# Mutating a nanobody against a bacterial nucleotidyl transferase domain protein

The target was a bacterial polymerase nucleotidyl transferase domain-containing protein.

Target sequence: MNRDEIIKTLQAREGDLRARGVTHAALFGSVARGEQRPDSDIDILVDLDPDIVATMFDYAGVKDYVASLFHTSVDVIDRDALKPRLRRRVATDAIYAF

Starting nanobody (VHH), numbered sequentially along the chain: QVQLVESGGGLVQAGGSLRLSCAASGSTSGIKHMGWYRQAPGKQRELVAAISRGGIANYGDFVKGRFTISRGNAKNTVYLQMNSLSVEDTAVYYCAALVRGAGGGLQDYWGQGTQVTVSS

Predicted structure:
């Protein structure tokens, strides 16, 4: 999938993602830069509402749902889990769906 | 960074029991939850049980009271007691820890997994 298809998929599922506690979702990494190889993971950056994503079951549910939207391996990353330097680097190429 | 080491997997007859152990090392003060996933061949992984730092346990619906998660005295070790095992419980079982990351967000860590095989 190219980056436009991925963004449209995330946008189409915004309501379901928000219900699971995803407040923002973005594509980043090689696919966002147009540098993907056939075996590249899809890297999805998320912001999570701690009142909704409170337990390990809540967290697992978010990752499983996002992975279910695509046929390629997906890596789901909480933006606030990144160290400040890496967060700034990711922000350079991030493309927000919402 | 957190390292997780599982033990206790193996071969058991249906109706039998196994106890899995997982020890966490490294930067363990940030661990909020520990738990167990499983993945059978050709199936999606699924969360089996999780326990909070405060000792609150939750289970997947398929557990139906057969499994119990607990923490060890030092709270960096978790156990999964698995009773009344059936063939459907055959899977690789992964220890996982949910940790508060550098920016305050959530990150999970995984062990390499331990095989549980239930024979009829």
């Amino acid at each position: 999938m190219n980056r436009d298809e991925i963004i449209k998929t995330l946008q189409a599922r915004e309501g379901d993602l928000r219900a699971r506690g995803v407040t923002h979702a973005a594509l980043f990494g090689s696919v966002a830069r147009g540098e993907q190889r056939p075996d590249s993971d899809i890297d999805i950056l998320v912001d999570l509402d701690p009142d909704i994503v409170a337990t390990m079951f809540d967290y697992a549910g978010v990752k499983d749902y996002v992975a279910s939207l695509f046929h390629t391996s997906v890596d789901v990353i909480d933006r606030d889990a990144l160290k400040p330097r890496l967060r700034r680097r990711v922000a350079t190429d991030a493309i927000y769906a919402f | 960074q957190v390292q997780l080491v599982e033990s206790g997997g193996g071969l058991v007859q249906a109706g039998g029991s196994l106890r899995l152990s997982c020890a966490a090392s490294g930067s363990t003060s940030g661990i909020k939850h520990m738990g167990w996933y499983r993945q059978a061949p050709g199936k999606q992984r699924e969360l089996v049980a999780a326990i909070s730092r405060g000792g609150i346990a939750n289970y997947g619906d398929f557990v139906k009271g057969r499994f119990t998660i607990s923490r060890g005295n030092a709270k960096n070790t978790v156990y999964l007691q698995m009773n009344s095992l059936s063939v459907e419980d055959t899977a690789v079982y992964y220890c996982a820890a949910l940790v508060r990351g550098a920016g305050g967000g959530l990150q999970d860590y995984w062990g390499q997994g331990t095989q549980v095989t239930v024979s009829s």

All structures and outcomes here were computed with a structural model, so they are plausible predictions that no measurement has checked.

## Round 1: G35I/A96L

With G35I in CDR1 and A96L in CDR3, predicted affinity fell sharply. Both original residues only grazed target M56, and with larger side chains the nanobody could no longer be placed reliably. There may have been little room beside that methionine. The starting design remained the parent sequence.

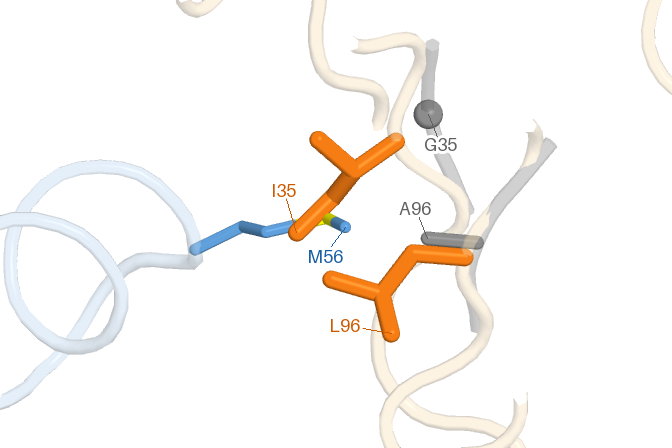
G35I/A96L overlaid on the parent pose near target M56, with old side chains in gray, new ones in orange and target residues in blue. Here and below, any dashes link polar atoms that lie close in one sampled model; the discussion ignores those that don't recur across predictions.

## Round 2: A50M/L98I

A50M in CDR2, paired with L98I in CDR3, was predicted to be strongly deleterious. Binder A50 had rested against target M56 and F57, and binder L98 against target M56 and Y59. The variant had no dependable binding mode, perhaps because extra length at 50 or β-branching at 98 spoiled the fit around M56. Neither mutation was kept.

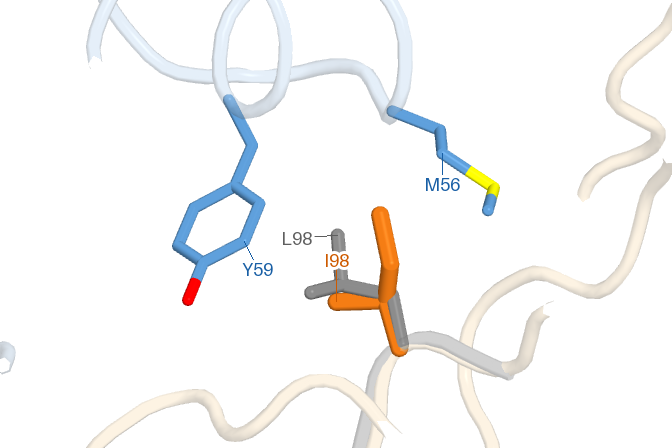
L98I overlaid on the parent pose, with target M56 and Y59.

## Round 3: G103K/G105Y

The CDR3 mutations G103K/G105Y made the nanobody much less likely to bind, by the model, and were dropped. Both glycines had formed main-chain hydrogen bonds with the backbone of target D80, whereas the variant found no convincing position. Glycine allows backbone angles that other residues disfavor, and the loop may have needed that freedom.

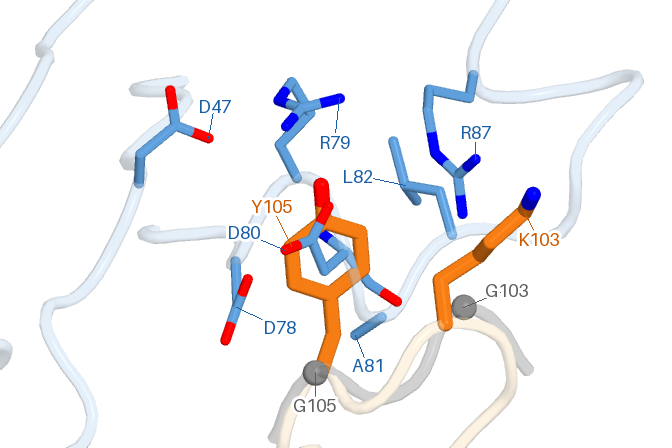
G103K/G105Y overlaid on the parent pose, with target residues including D78, D80 and A81.

## Round 4: Y59W/D108M

The modelled interaction got weaker with Y59W in the binder's CDR2 and D108M in CDR3. Binder position 59 merely brushed target F57 before and after. M108 kept the aspartate's contact with target Y59 and reached M56, but gave up the salt bridge to target K63, while binder Y37 lost target A60. The added nonpolar contact apparently did not repay those losses, and the parent sequence stood.

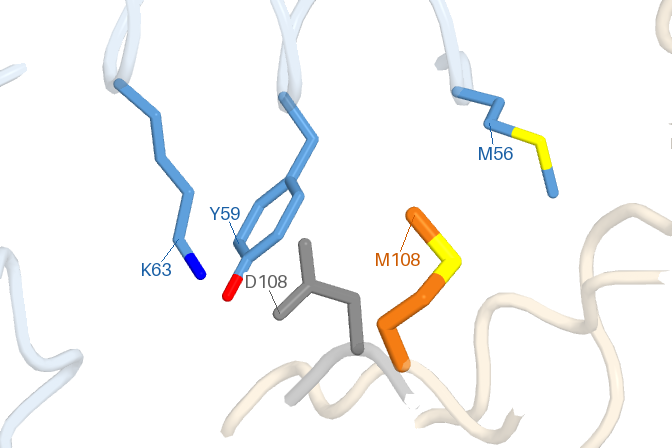
D108M with target M56, Y59 and K63.

## Round 5: N58E/G101L

With N58E in CDR2 and G101L in CDR3, predicted affinity rose sharply. Binder N58 had lain against target F57; glutamate preserved that contact and also packed against and hydrogen-bonded to target T55, plausibly thanks to its longer reach. Binder L101 settled onto target A81, which glycine had hardly reached, and framework L47 gained contact with target A60. Either mutation or both could have supplied the gain, and both entered the parent sequence.

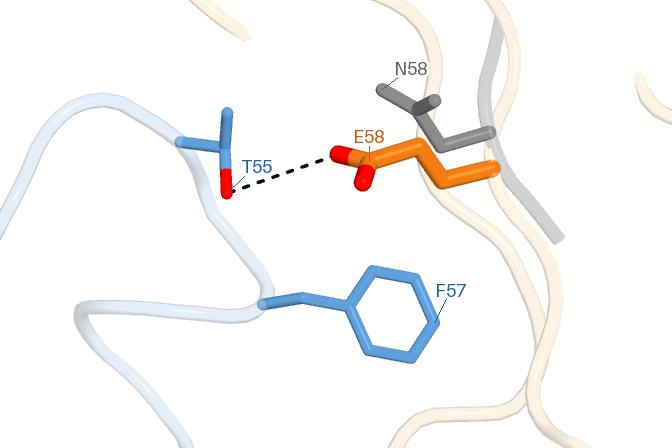
N58E with target T55 and F57.

## Round 6: M34Y/L106W

M34Y in CDR1 and L106W in CDR3 were together predicted to be harmful. Binder position 34 stayed at the fringe of target M56. W106 retained leucine's packing on target Y59 and its backbone hydrogen bond to target D78, and also bonded to the backbone of target V53. Binder D108 gained a hydrogen bond to target Y59, but binder E58 lost its bond to T55, which may have mattered more. The pair was discarded.

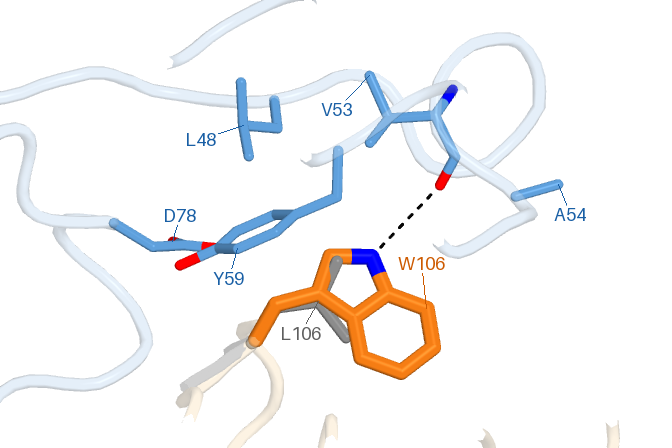
L106W with target residues including V53, Y59 and D78.

## Round 7: E58M/G105Y

E58M/G105Y greatly weakened the modelled interaction and was not kept. In the parent sequence, E58 hydrogen-bonded to target T55, while G105 by now only skimmed target D78, D80 and A81. No trustworthy complex emerged for the variant. Methionine could not be expected to replace the carboxylate's hydrogen bond, and tyrosine may have distorted CDR3.

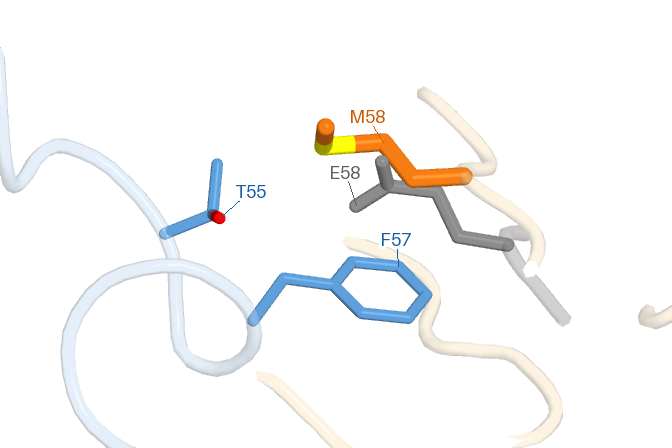
E58M with target T55 and F57.

## Round 8: L98F/L106N

Predicted affinity fell steeply for the CDR3 pair L98F/L106N. Binder F98 touched target T55 as well as M56 and Y59, N106 added a hydrogen bond to target D78, and binder R100 bonded to the backbone of target V53. However, binder H33 lost its hydrogen bond to the target A54 backbone, and E58 its packing against T55. The larger ring may have displaced its neighbors, and asparagine was probably a poorer partner than leucine for target Y59. Neither was retained.

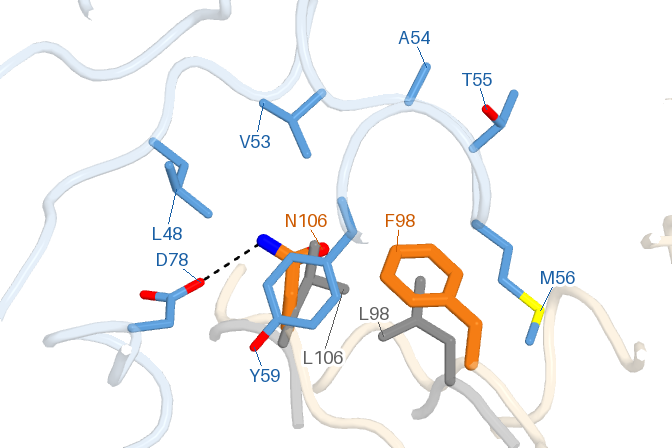
L98F/L106N with target residues including T55, M56, Y59 and D78.

## Round 9: A50V/G105H

By the model, A50V/G105H was far less likely to bind than the parent sequence, which stayed in place. Binder A50 had fitted against target M56 and F57, with G105 lightly touching the region of target D80, but the variant's placement was uncertain. Even valine may have been too large at 50, although losing the glycine could equally explain the result.

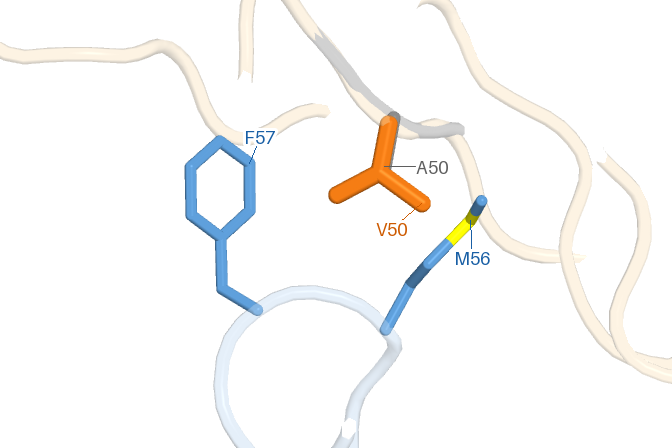
A50V overlaid on the parent pose, with target M56 and F57.

## Round 10: L101I/L106K

L101I/L106K, both in CDR3, was predicted to be very harmful and was set aside. Binder I101 still lay on target A81. K106 kept the contacts with target Y59 and D78 and added a hydrogen bond to the target V53 backbone. These contacts did not explain the decline, though partly burying a charge in leucine's place could have been costly.

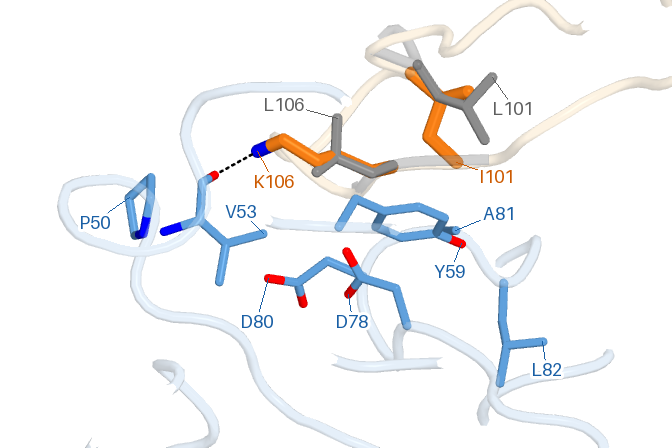
L101I/L106K with target residues including V53, Y59, D78 and A81.

## Round 11: H33F/G54E

The modelled interaction got stronger with H33F in CDR1 and G54E in CDR2. Histidine had hydrogen-bonded to the backbone of target A54 and leaned on T55 and M56. Phenylalanine gave up the bond and packed across A54, T55 and M56, suggesting that a nonpolar ring suited this patch. Binder position 54 made no lasting target contact in either form, so F33 was the likelier contributor, though it was not tested alone. Both mutations joined the parent sequence.

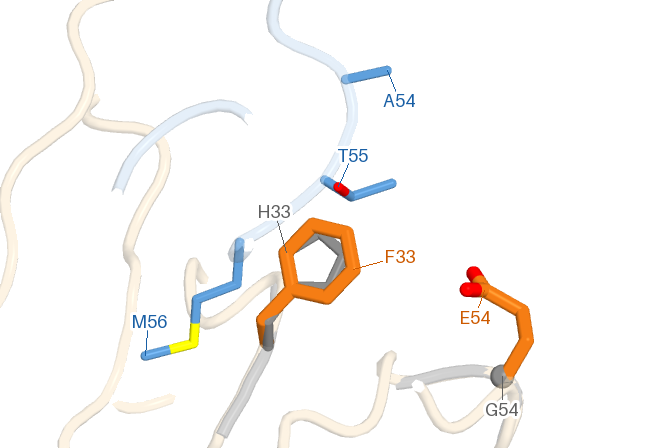
H33F/G54E with target A54, T55 and M56.

## Round 12: M34L/L98W

M34L/L98W brought a large fall in predicted affinity and was rejected. Binder L98 had nestled against target M56 and Y59, with M34 only marginally touching M56, and the variant could not be positioned with confidence. An indole was probably too bulky at 98, although the mutation at 34 may also have contributed.

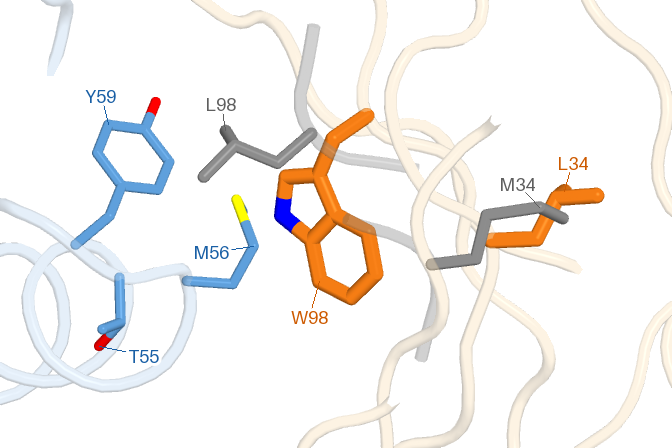
M34L/L98W with target T55, M56 and Y59.

## Round 13: M34Q/G105Y

The combination M34Q/G105Y was predicted to be highly deleterious. Binder Q34, like methionine, scarcely met target M56, while Y105 turned glycine's glancing contact into packing against target D80. That gave no clear reason for the loss. Strain in CDR3 was possible, as was disturbance at 34, which usually points into a nanobody's core. The parent sequence was unchanged.

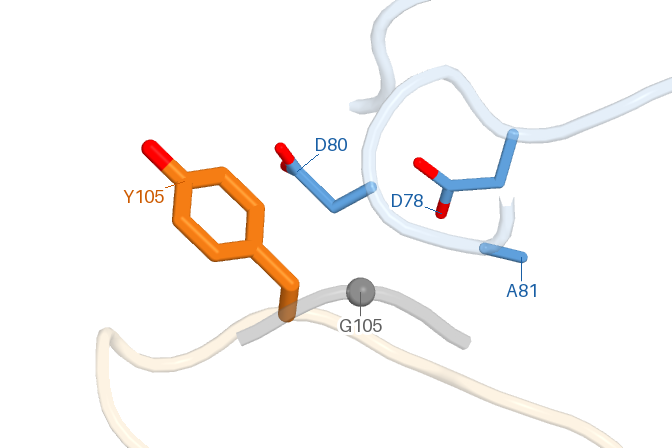
G105Y with target D78, D80 and A81.

## Round 14: E58N/L101G

E58N/L101G restored the starting residues at both positions, and predicted affinity fell. Binder N58 still touched target F57 but made no hydrogen bond to T55, and G101 lost leucine's hold on target A81. This supported the reading of round 5, again without separating the two positions. E58 and L101 stayed.

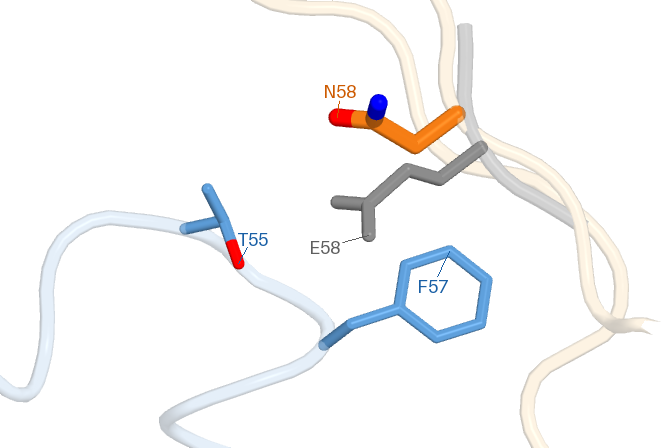
E58N with target T55 and F57.

## Round 15: G35L/A50Y

G35L/A50Y left the nanobody much less likely to bind, according to the model, and went no further. Binder G35 had sat at the edge of target M56, and A50 against M56 and F57. Enlarging both produced no credible arrangement of the complex, consistent with crowding around the target methionine.

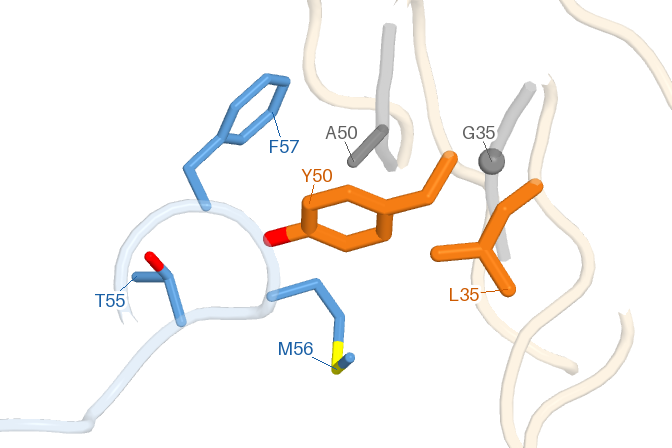
G35L/A50Y with target T55, M56 and F57.

## Round 16: M34L/G105N

With M34L/G105N, the modelled interaction became far weaker. Binder position 34 remained peripheral to target M56. N105 packed against and hydrogen-bonded to target D80, which glycine had only brushed, but binder L101 came off target A81. The new side chain may have shifted the loop at the expense of existing packing. Neither mutation was carried forward.

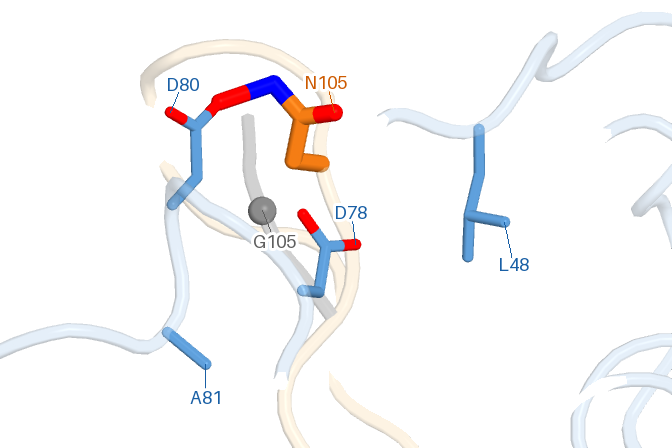
G105N with target L48, D78, D80 and A81.

## Round 17: A50W/E58Y

A50W/E58Y, both in CDR2, was predicted to be severely harmful and was dropped. Both parent residues had contacted target F57, with A50 also on M56 and E58 bonded to T55. The variant had no well-defined binding geometry, possibly because the new aromatic rings could not fit beside F57.

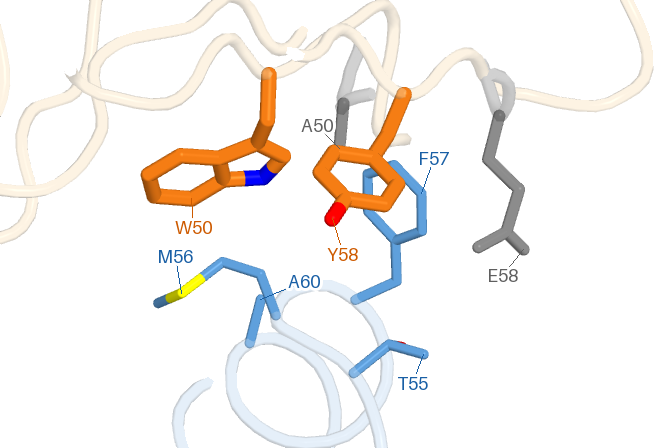
A50W/E58Y with target T55, M56, F57 and A60.

## Round 18: F33N/D108N

Predicted affinity declined with F33N/D108N. Binder N33 kept contact with target T55 and M56 and hydrogen-bonded to the M56 backbone, but no longer covered A54. N108 stayed on target Y59 without the salt bridge to K63. Elsewhere, binder A96 gained packing on target M56 and Y37 lost target A60. As in round 4, removing the charge at 108 was a plausible cost, and the parent sequence was retained.

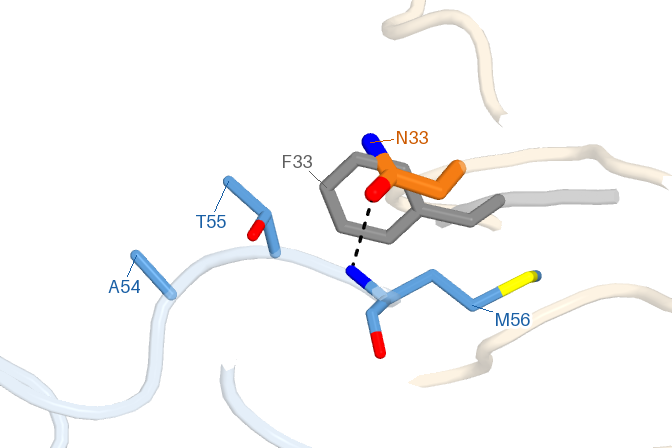
F33N with target A54, T55 and M56.

## The best design: H33F/G54E/N58E/G101L

The best design combined the mutations of rounds 5 and 11. Its predicted affinity was far above that of the starting nanobody, and its interface was modelled with confidence.

Final sequence: QVQLVESGGGLVQAGGSLRLSCAASGSTSGIKFMGWYRQAPGKQRELVAAISREGIAEYGDFVKGRFTISRGNAKNTVYLQMNSLSVEDTAVYYCAALVRLAGGGLQDYWGQGTQVTVSS

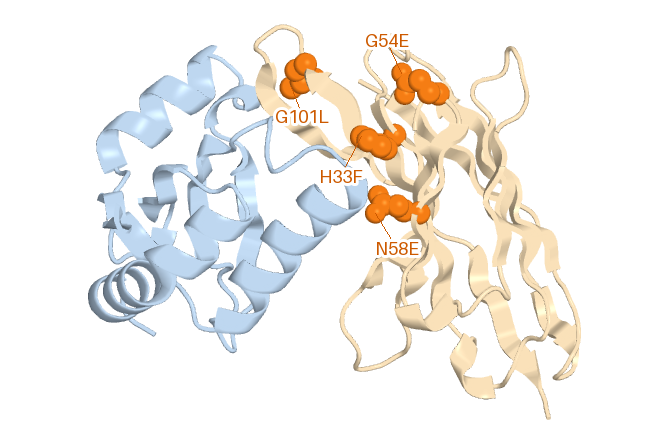
The whole final complex, with the target in pale blue, the binder in pale orange and the H33F/G54E/N58E/G101L side chains as orange spheres.

## What this target wants from a binder

The predictions favored a close-fitting, mostly nonpolar surface around target M56, F57, Y59 and A60. Binder Y37, L47, A50, L98 and L106 supplied it, extended by an aromatic F33 over target A54 to M56 and by L101 on target A81. They also favored carboxylates with specific partners: binder E58 hydrogen-bonded to target T55, and binder D108 paired with target K63.

Because mutations always came in pairs, the rules for single positions remained inferences. The predictions argued against enlarging binder G35, A50 or A96, replacing the leucines at 98 and 106, altering M34, neutralizing D108 or adding a side chain at G105. Extra hydrogen bonds were often accompanied by lower predicted affinity, so the model favored new contacts that left the existing packing, the salt bridge and the CDR3 glycines intact.